How can a small helical protein hold on to a surface where oily and aromatic side chains lie among charged ones? It has to cover the nonpolar parts without stranding the polar groups beside them. That is the problem posed by this site on the NadR/Ttd14 AAA domain-containing protein of Photobacterium damselae. All structures and binding effects here are computed predictions, not measurements.

The target sequence: MTGCVILTGGPGAGKTSVINWLAQQGWLTFEEASRYLIIEQSQHDNGILPWTDLPRFADLCFAMMSEQKRAAKQQPWAFCDRAMGDICAYLALGNQAISVELKRACSGYYPQVFVFTPKQEIYQQDSERPHTFAEAMVIHQQLVATYQQLGYQVVEVPWGEIKKRAEWILARLELESLK

The starting minibinder, 73 residues long: RRRRRRRRKRRRVMRRILRRIFRNKKVNPYMLFILELAFDADFTPQQLRNIVRSAGFSDEDMEEFEEEFKELE

Modelled complex:
């Protein structure tokens, strides 16, 4: 069985640092599709962006994550920085329909999804940041609910040092650090 | 240092752009997540021009932003 492991969570929860540590140790990781696509699409005059065409932007994310999922099968273990269920959560928060095709594509990942929960004392509102901690928690709650509804076991990653968080995940998977 | 000041300027410009995009609409939770990604991304000035144009700003607004974009180069 191929272990395509989902790491998810709302903003300000430390997910990116842990994924970067896993990559630096030699684990196969796949980048966050929405971030990549915003950067890539903004290079074009008429790029598809979430605020211009949310349904089409979701389709781009779906296509990219489909390729990530396929590529992940080439190794025994891979770590995905978000996955198909994240698209479902975004669409639900935006009151958009979720296609049968997208729902079917949500299956086949490793049965446990690791969630990074925002922590208020670390998530201090930057004066320039566009959203609040409460808003970050709305996103978090939707992500958890969505993955549970899809039949995954949602596992909360304890707060701590980056290395210890990553090793905690590996231990849950019965894996050891590669270095 | 100059890099820290430039980062602060970029963040202020991007915040103004995003706030104006969503000013006439309630910001839904999906857009809040997207704002986080866009807010910290290291966009080039040309990417910022494309973002502003995609949001439907006037030519007058574009001229106003242009000096700020050049300062980020």
């Amino acid at each position: 069985m191929t272990g395509c492991v989902i790491l998810t969570g709302g903003p300000g929860a430390g997910k990116t640092s842990v994924i970067n540590w896993l990559a630096q140790q030699g684990w196969l990781t796949f980048e966050e599709a929405s971030r990549y696509l915003i950067i890539e699409q903004s290079q074009h005059d008429n790029g598809i962006l979430p605020w211009t065409d949310l349904p089409r932007f979701a389709d781009l994310c779906f296509a990219m994550m489909s390729e990530q999922k396929r590529a992940a099968k080439q190794q025994p273990w891979a770590f995905c920085d978000r996955a198909m269920g994240d698209i479902c959560a975004y669409l639900a928060l935006g009151n958009q329909a979720i296609s049968v095709e997208l729902k079917r594509a949500c299956s086949g990942y490793y049965p446990q999804v690791f969630v990074f929960t925002p922590k208020q004392e670390i998530y201090q509102q930057d004066s320039e940041r566009p959203h609040t901690f409460a808003e970050a928690m709305v996103i978090h709650q939707q992500l958890v609910a969505t993955y549970q509804q899809l039949g995954y076991q949602v596992v909360e990653v304890p707060w701590g040092e980056i290395k210890k968080r990553a090793e905690w995940i590996l231990a849950r998977l019965e894996l050891e650090s590669l270095k | 240092r100059r890099r820290r000041r430039r980062r602060r300027k970029r963040r202020r410009v991007m915040r103004r752009i995003l706030r104006r995009i969503f000013r006439n609409k309630k910001v839904n939770p999906y857009m809040l997540f997207i704002l986080e990604l866009a807010f910290d991304a290291d966009f080039t000035p040309q990417q910022l021009r494309n973002i502003v144009r995609s949001a439907g700003f006037s030519d007058e607004d574009m001229e106003e932003f242009e000096e700020e974009f050049k300062e980020l180069e």

Each step makes swaps in the binder and is compared with the best design so far. The swaps come in groups, so an outcome belongs to the whole group.

What does p.Phe33Pro/p.Glu36Lys do to the starting design? Predicted binding is weaker, and the swaps are dropped. In the binder's second helix, Phe33 lies against target Pro11, Arg82, Tyr90 and Ile139; proline reaches only Ile139 and may also strain the helix. Binder Glu36 forms a salt bridge with target Arg129, whereas lysine puts like charges together.

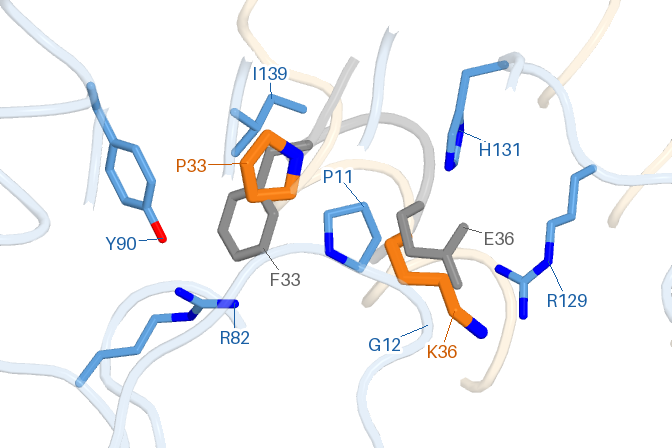
The p.Phe33Pro/p.Glu36Lys swaps near target Pro11, Tyr90, Arg129 and Ile139, with old side chains gray, new ones orange and target residues blue. In every panel, a dashed line is a polar contact in that particular model; the text follows the consensus of the predictions, so the two can differ.

How does p.Tyr30Phe/p.Asn50Leu/p.Ile51Val fare? It is predicted to impair binding and is set aside. Binder Phe30 keeps target Tyr90 but exchanges Leu93 for Leu54 and Ala58. In the binder's third helix, Leu50 cannot make asparagine's hydrogen bond to the backbone of target Ser42, and Val51 shifts from that serine to target Trp51. Binder Gln47 also loses its bond to the target Ile39 backbone, so a loosened polar edge may be the cost.

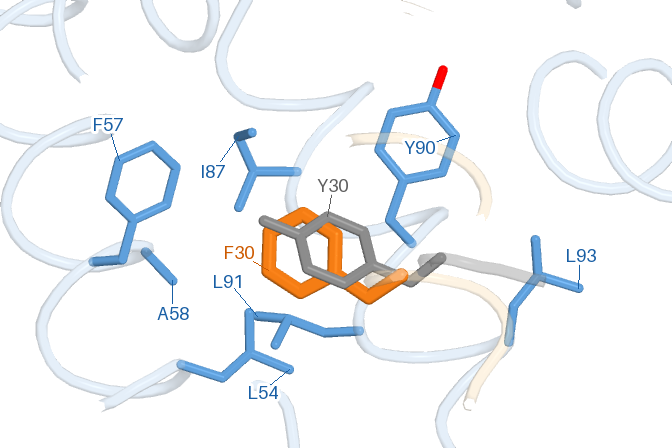
The p.Tyr30Phe swap beside target Leu54, Ala58, Tyr90 and Leu93.

What comes of p.Phe22Tyr/p.Ile34Phe/p.Leu37Met? Predicted binding is stronger, making this the best design so far. Binder Ile34 touches target Ile38 and Pro50; phenylalanine adds Ser34, Trp51, Leu54, Phe57 and Tyr90, apparently filling a largely hydrophobic pocket. Binder Met37 settles against target Glu32, Ser34 and Arg35, which leucine only grazes. From the binder's first helix, Tyr22 reaches target Pro130 and His131 and hydrogen-bonds to Glu135.

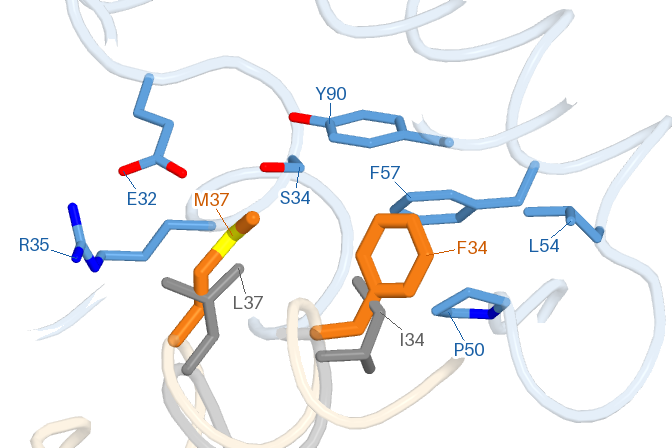
The p.Ile34Phe/p.Leu37Met swaps among target Glu32, Arg35, Pro50, Phe57 and Tyr90.

Where does p.Tyr30His/p.Glu36Asp/p.Met37Phe lead? It is predicted to be neutral and is not kept. Binder His30 only brushes target Leu93, on which tyrosine rests. Binder Asp36, still acidic, preserves the salt bridge to target Arg129 and the hydrogen bond to His131. Binder Phe37 trades methionine's packing partners for target Arg82 and Tyr90. Gains and losses may cancel.

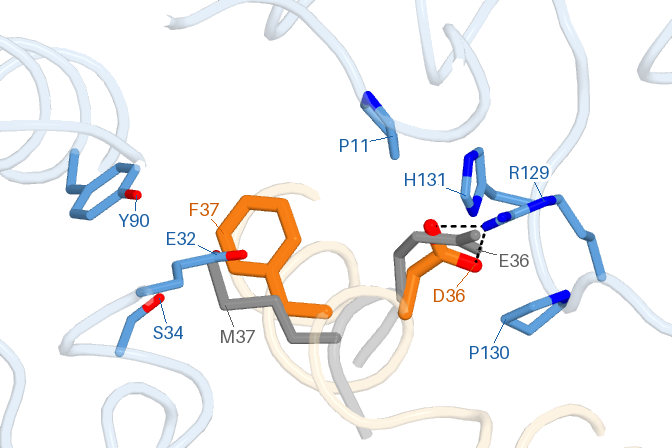
The p.Glu36Asp/p.Met37Phe swaps near target Glu32, Tyr90, Arg129 and His131.

What is the effect of p.Phe34Met/p.Ala41Ser/p.Ile51Pro? It is far inferior by the score and is discarded. No reliable bound arrangement emerges, so the new contacts cannot be read. The swaps remove the pocket-filling ring, put a polar group where the binder's loop meets target Ile39, and insert proline into the third helix. Any of these could contribute.

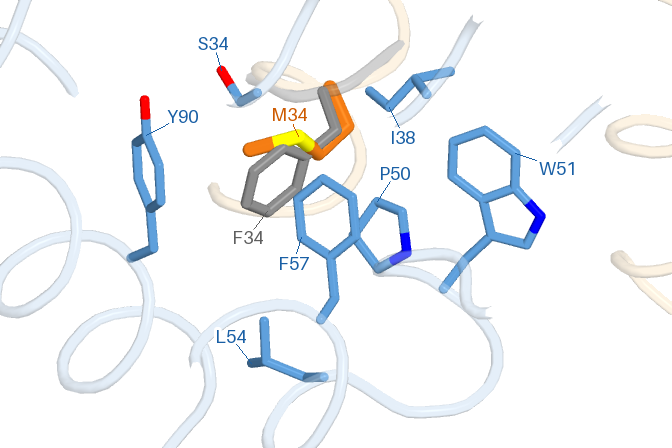
The p.Phe34Met swap with target Ile38, Pro50, Trp51, Phe57 and Tyr90.

How does the binder respond to p.Met31Asp/p.Ala38Ile/p.Ala55Leu? The group is predicted to improve binding and is carried forward. Binder Ile38 reaches target Arg35 and Ile38, where alanine has no lasting contact, and binder Leu55 rests on the Trp51 ring that alanine only skims. This added nonpolar contact plausibly outweighs the losses: binder Asp31 gives up most of methionine's contact with target Trp51 and Leu54, and binder Tyr22 leaves target Glu135.

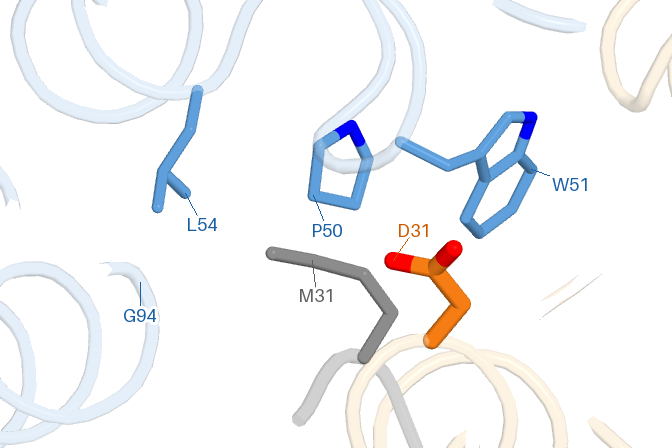
The p.Met31Asp swap near target Pro50, Trp51 and Leu54.

What follows from p.Tyr30Leu/p.Phe43Leu? These swaps are predicted to be beneficial and join the best design so far. Binder Tyr30 lies on target Leu93 and Gly94, while leucine fits against Tyr90 and Leu93, a patch suited to a nonpolar side chain. In the binder's loop, Leu43 keeps phenylalanine's contact with target Ile39. Binder Ile38 now touches that residue too, and binder Pro29 meets target Glu135, suggesting a snugger fit.

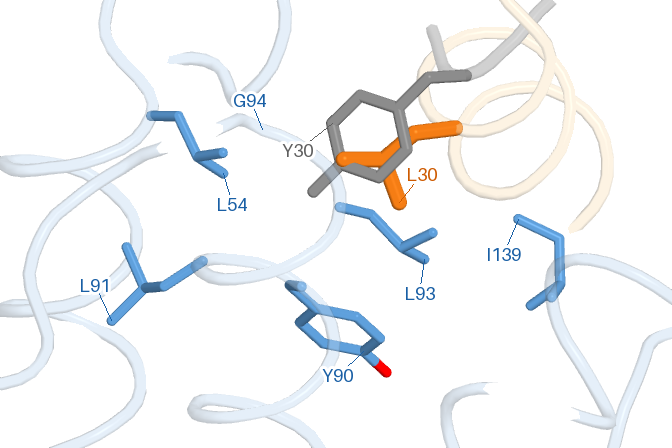
The p.Tyr30Leu swap beside target Tyr90, Leu93 and Gly94.

What happens with p.Leu30Ile/p.Met37Tyr/p.Ser54Gln? Predicted binding weakens, so the group is left behind. Binder Ile30 has the same partners as leucine, and Tyr37 adds hydrogen bonds to target Glu32 and Ser34 while losing a backbone bond to Arg35. Binder Gln54 abandons serine's bond to target Trp51 for bonds to Thr52 and the Gly47 backbone. New hydrogen bonds need not pay, since polar groups must shed water to form them.

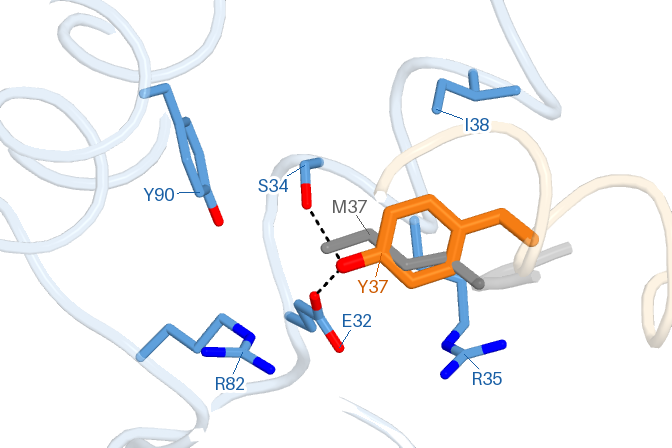
The p.Met37Tyr swap near target Glu32, Ser34, Arg35 and Ile38.

What does p.Asn28Ser/p.Phe33Met/p.Met37Gln bring? Predicted binding is about the same, and the best design so far stands. Binder position 28 stays off the interface. Binder Met33 loses target Arg82 but retains Pro11, Tyr90 and Ile139, so a flexible nonpolar chain seems able to replace the ring. Binder Gln37 exchanges some packing for hydrogen bonds to target Glu32 and Ser34.

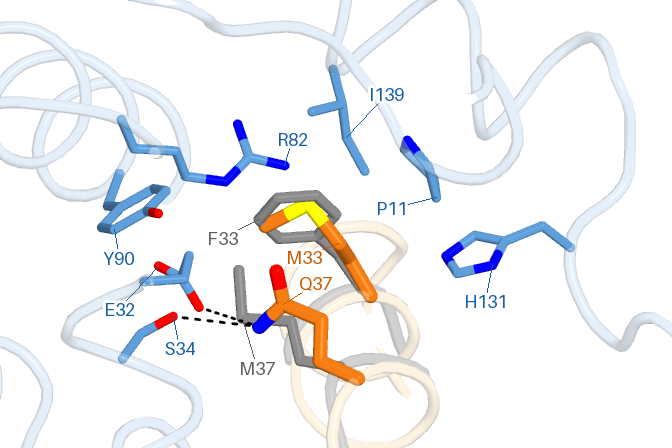
The p.Phe33Met/p.Met37Gln swaps among target Pro11, Glu32, Ser34, Tyr90 and Ile139.

How does p.Leu18Lys/p.Leu32Val compare? The pair is predicted to be neutral and is not adopted. Neither residue at binder position 18 holds a contact with the target. The shorter Val32 of the binder loses leucine's contact with target Pro130 and His131, suggesting that this packing is dispensable or offset by small shifts elsewhere.

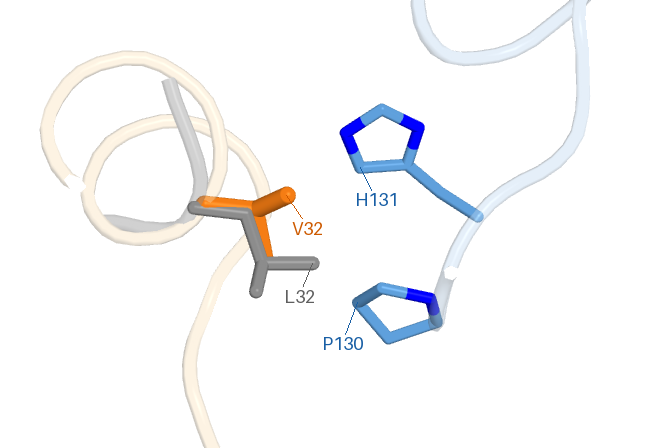
The p.Leu32Val swap near target Pro130 and His131.

What is the result of p.Asp31Tyr/p.Ser54Gln/p.Leu55Ile? It is inferior by the score and goes no further. Binder Tyr31 and Ile55 both touch target Trp51, as their predecessors do, and Tyr31 adds a backbone hydrogen bond there. Binder Gln54 again turns from Trp51 to target Gly47 and Thr52. Both designs with this glutamine lose ground, hinting that serine's bond matters, though neither isolates it.

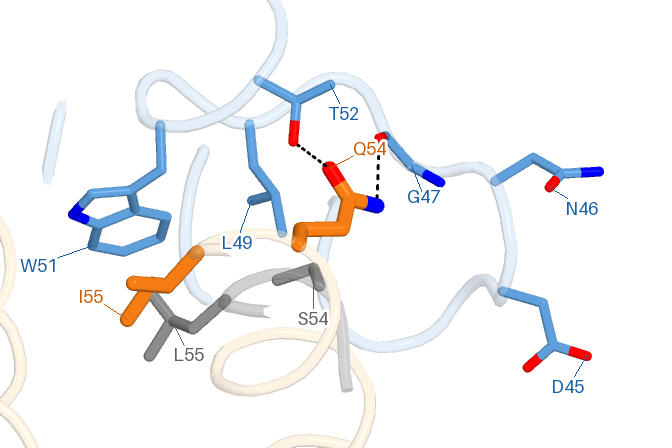
The p.Ser54Gln/p.Leu55Ile swaps near target Gly47, Leu49, Trp51 and Thr52.

What does p.Phe33Ile/p.Met37Tyr/p.Leu55Ser do? Predicted binding is much weaker, and the swaps are rejected. Of phenylalanine's partners, binder Ile33 keeps only target Ile139, probably because it lacks the reach of phenylalanine or methionine. Binder Ser55 scarcely meets target Trp51, which leucine packs against. Hydrogen bonds from binder Tyr37 to target Glu32 and Arg82 do not appear to compensate.

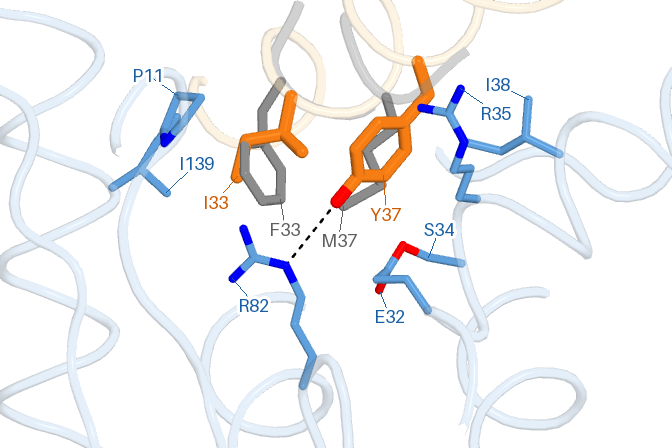
The p.Met37Tyr/p.Phe33Ile swaps near target Pro11, Glu32, Arg82 and Ile139.

How does p.Arg5Glu/p.Leu32Val/p.Phe33Met turn out? It is predicted to improve binding and becomes the best design so far. Binder Met33 again spans target Pro11, Tyr90 and Ile139, and this time binder Val32 keeps target Pro130 and His131. Both swaps appeared earlier in neutral groups, and binder position 5 has no steady target contact, so the contacts do not explain the gain. Glutamate might ease repulsion within the binder's arginine-rich first helix.

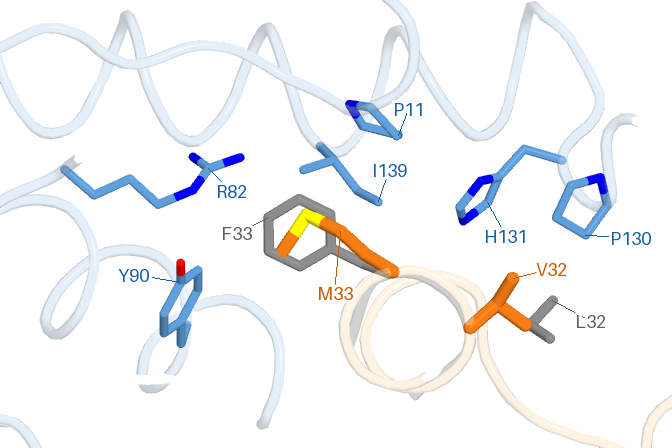
The p.Phe33Met/p.Leu32Val swaps beside target Pro11, Tyr90, Pro130, His131 and Ile139.

What about p.Val13Leu/p.Leu48Val/p.Arg53Lys? The group is predicted to be strongly deleterious and is dropped. Binder positions 13 and 48 have no lasting target contact before or after, and binder Lys53 gains a salt bridge to target Asp45. Binder Tyr22 slips off target Pro130, but that hardly accounts for so large a loss. The binder's own helical packing may be disturbed.

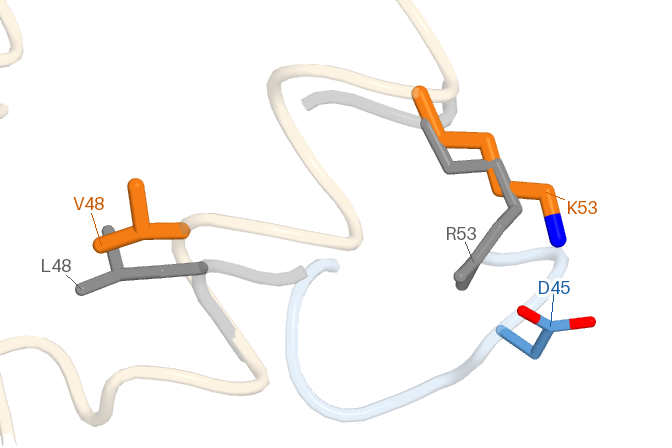
The p.Arg53Lys/p.Leu48Val swaps with target Asp45.

What does p.Arg16Lys/p.Val27Ile yield? Predicted binding is essentially unchanged, and the pair is not retained. These binder positions, in the first helix and the following loop, stay clear of the target, and each swap preserves charge or nonpolar character.

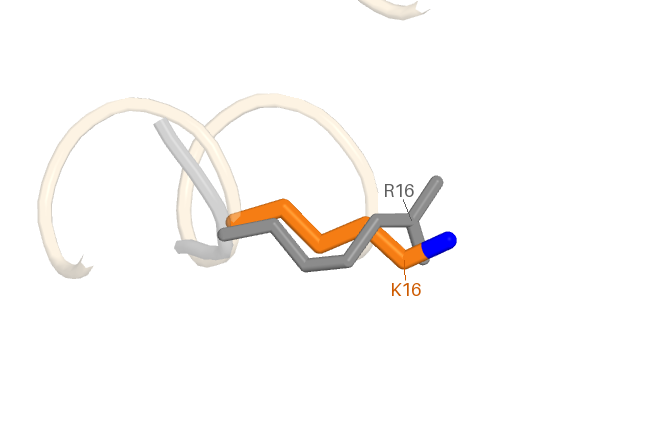
The p.Arg16Lys swap, with no target residue close enough to be drawn.

What comes of p.Met33Lys/p.Phe34Arg/p.Ile38Leu? It is predicted to impair binding severely and is discarded. Binder Arg34 keeps only target Pro50 and Tyr90 from phenylalanine's pocket. Binder Lys33 still reaches target Pro11 and Ile139 but loses Tyr90, and binder Leu38 lets go of target Ile39. Placing positive charges against mostly nonpolar surfaces is a likely cost.

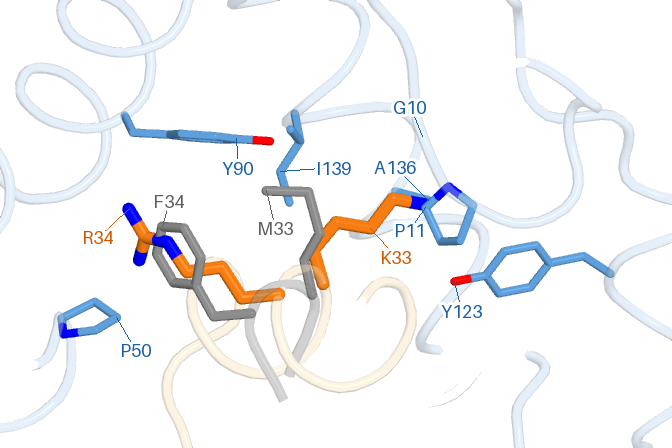
The p.Phe34Arg/p.Met33Lys swaps among target Pro11, Pro50, Tyr90 and Ile139.

How does p.Met33Val/p.Ile38Met/p.Leu55Phe perform? Predicted binding is far weaker, so these swaps are not kept. Binder Val33, short and branched like isoleucine, touches only target Ile139. Binder Met38 moves from target Ile39 to Trp51, which binder Phe55 contacts as leucine does. Every new side chain is hydrophobic, which suggests that reach and shape matter too.

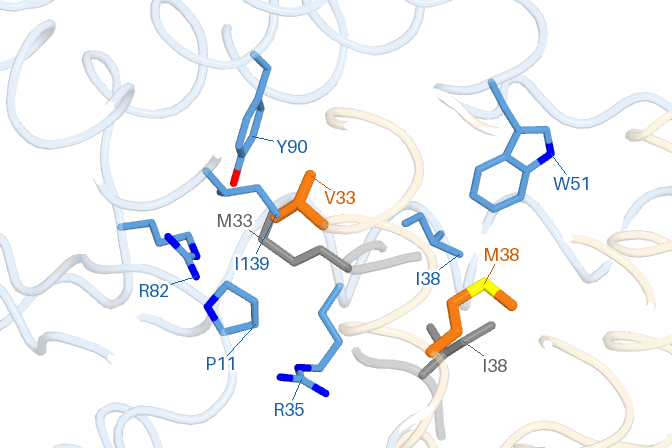
The p.Met33Val/p.Ile38Met swaps near target Pro11, Ile38, Trp51, Tyr90 and Ile139.

What is the effect of p.Met33Arg/p.Glu36Asp/p.Gln47Leu? It is predicted to be deleterious and is set aside. Binder Arg33 forms a salt bridge with target Glu32, but leaves Tyr90 and sits near the like charge of Arg82. Binder Asp36 moves from target Pro130 to a salt bridge with Arg129. Binder Leu47 still packs against target Ser42 and Gln43 but cannot make glutamine's hydrogen bonds to Ser42 and the Ile39 backbone. The new ion pairs apparently fail to repay these losses.

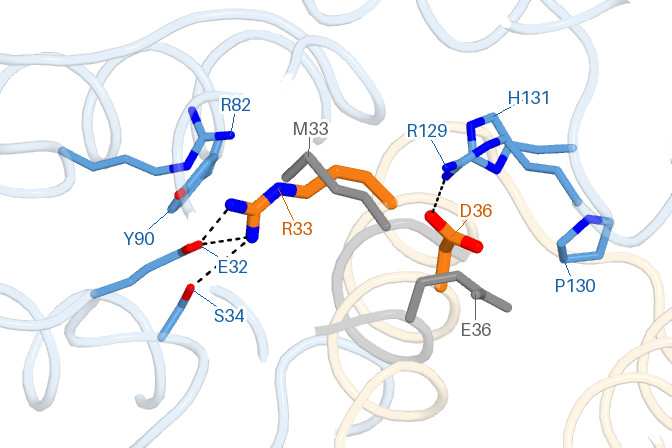
The p.Met33Arg/p.Glu36Asp swaps near target Glu32, Arg82, Tyr90 and Arg129.

The best design overall carries p.Arg5Glu/p.Phe22Tyr/p.Tyr30Leu/p.Met31Asp/p.Leu32Val/p.Phe33Met/p.Ile34Phe/p.Leu37Met/p.Ala38Ile/p.Phe43Leu/p.Ala55Leu. It is far superior to the start by the score, and its interface is predicted with confidence.

Its sequence: RRRRERRRKRRRVMRRILRRIYRNKKVNPLDVMFLEMIFDADLTPQQLRNIVRSLGFSDEDMEEFEEEFKELE

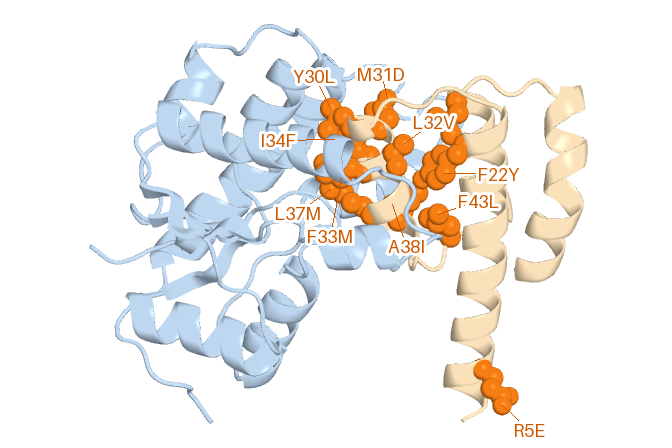
The final complex, with the target pale blue, the binder pale orange and side chains that differ from the start as orange spheres.

What, then, does this target want? The predictions favor a nonpolar face on the binder's second helix. At its center, binder Phe34 fills the pocket lined by target Ile38, Pro50, Trp51, Phe57 and Tyr90. Binder position 33 suits methionine or phenylalanine, uncharged and long enough to span target Pro11, Tyr90 and Ile139. Around these, binder Leu30 covers target Tyr90 and Leu93, binder Ile38 and Leu43 meet target Ile39, and binder Leu55 rests on target Trp51. Binder position 37 is more tolerant, with methionine retained and phenylalanine and glutamine appearing in neutral groups.

At the edges, the predictions favor keeping the hydrogen bonds from binder Gln47 and Asn50 to the target's Ser42 region and from binder Ser54 to target Trp51. An acid at binder position 36 suits nearby target Arg129, although their salt bridge comes and goes.

With the caution that no swap is tested alone, the binder changes to avoid are positive charges at 33, 34 or 36, proline or short branched residues at 33, loss of the ring at 34, tyrosine at 37, glutamine at 54, and nonpolar replacements at 47 or 50. Even conservative swaps away from the interface can accompany a large predicted loss, so the binder's own packing deserves care as well.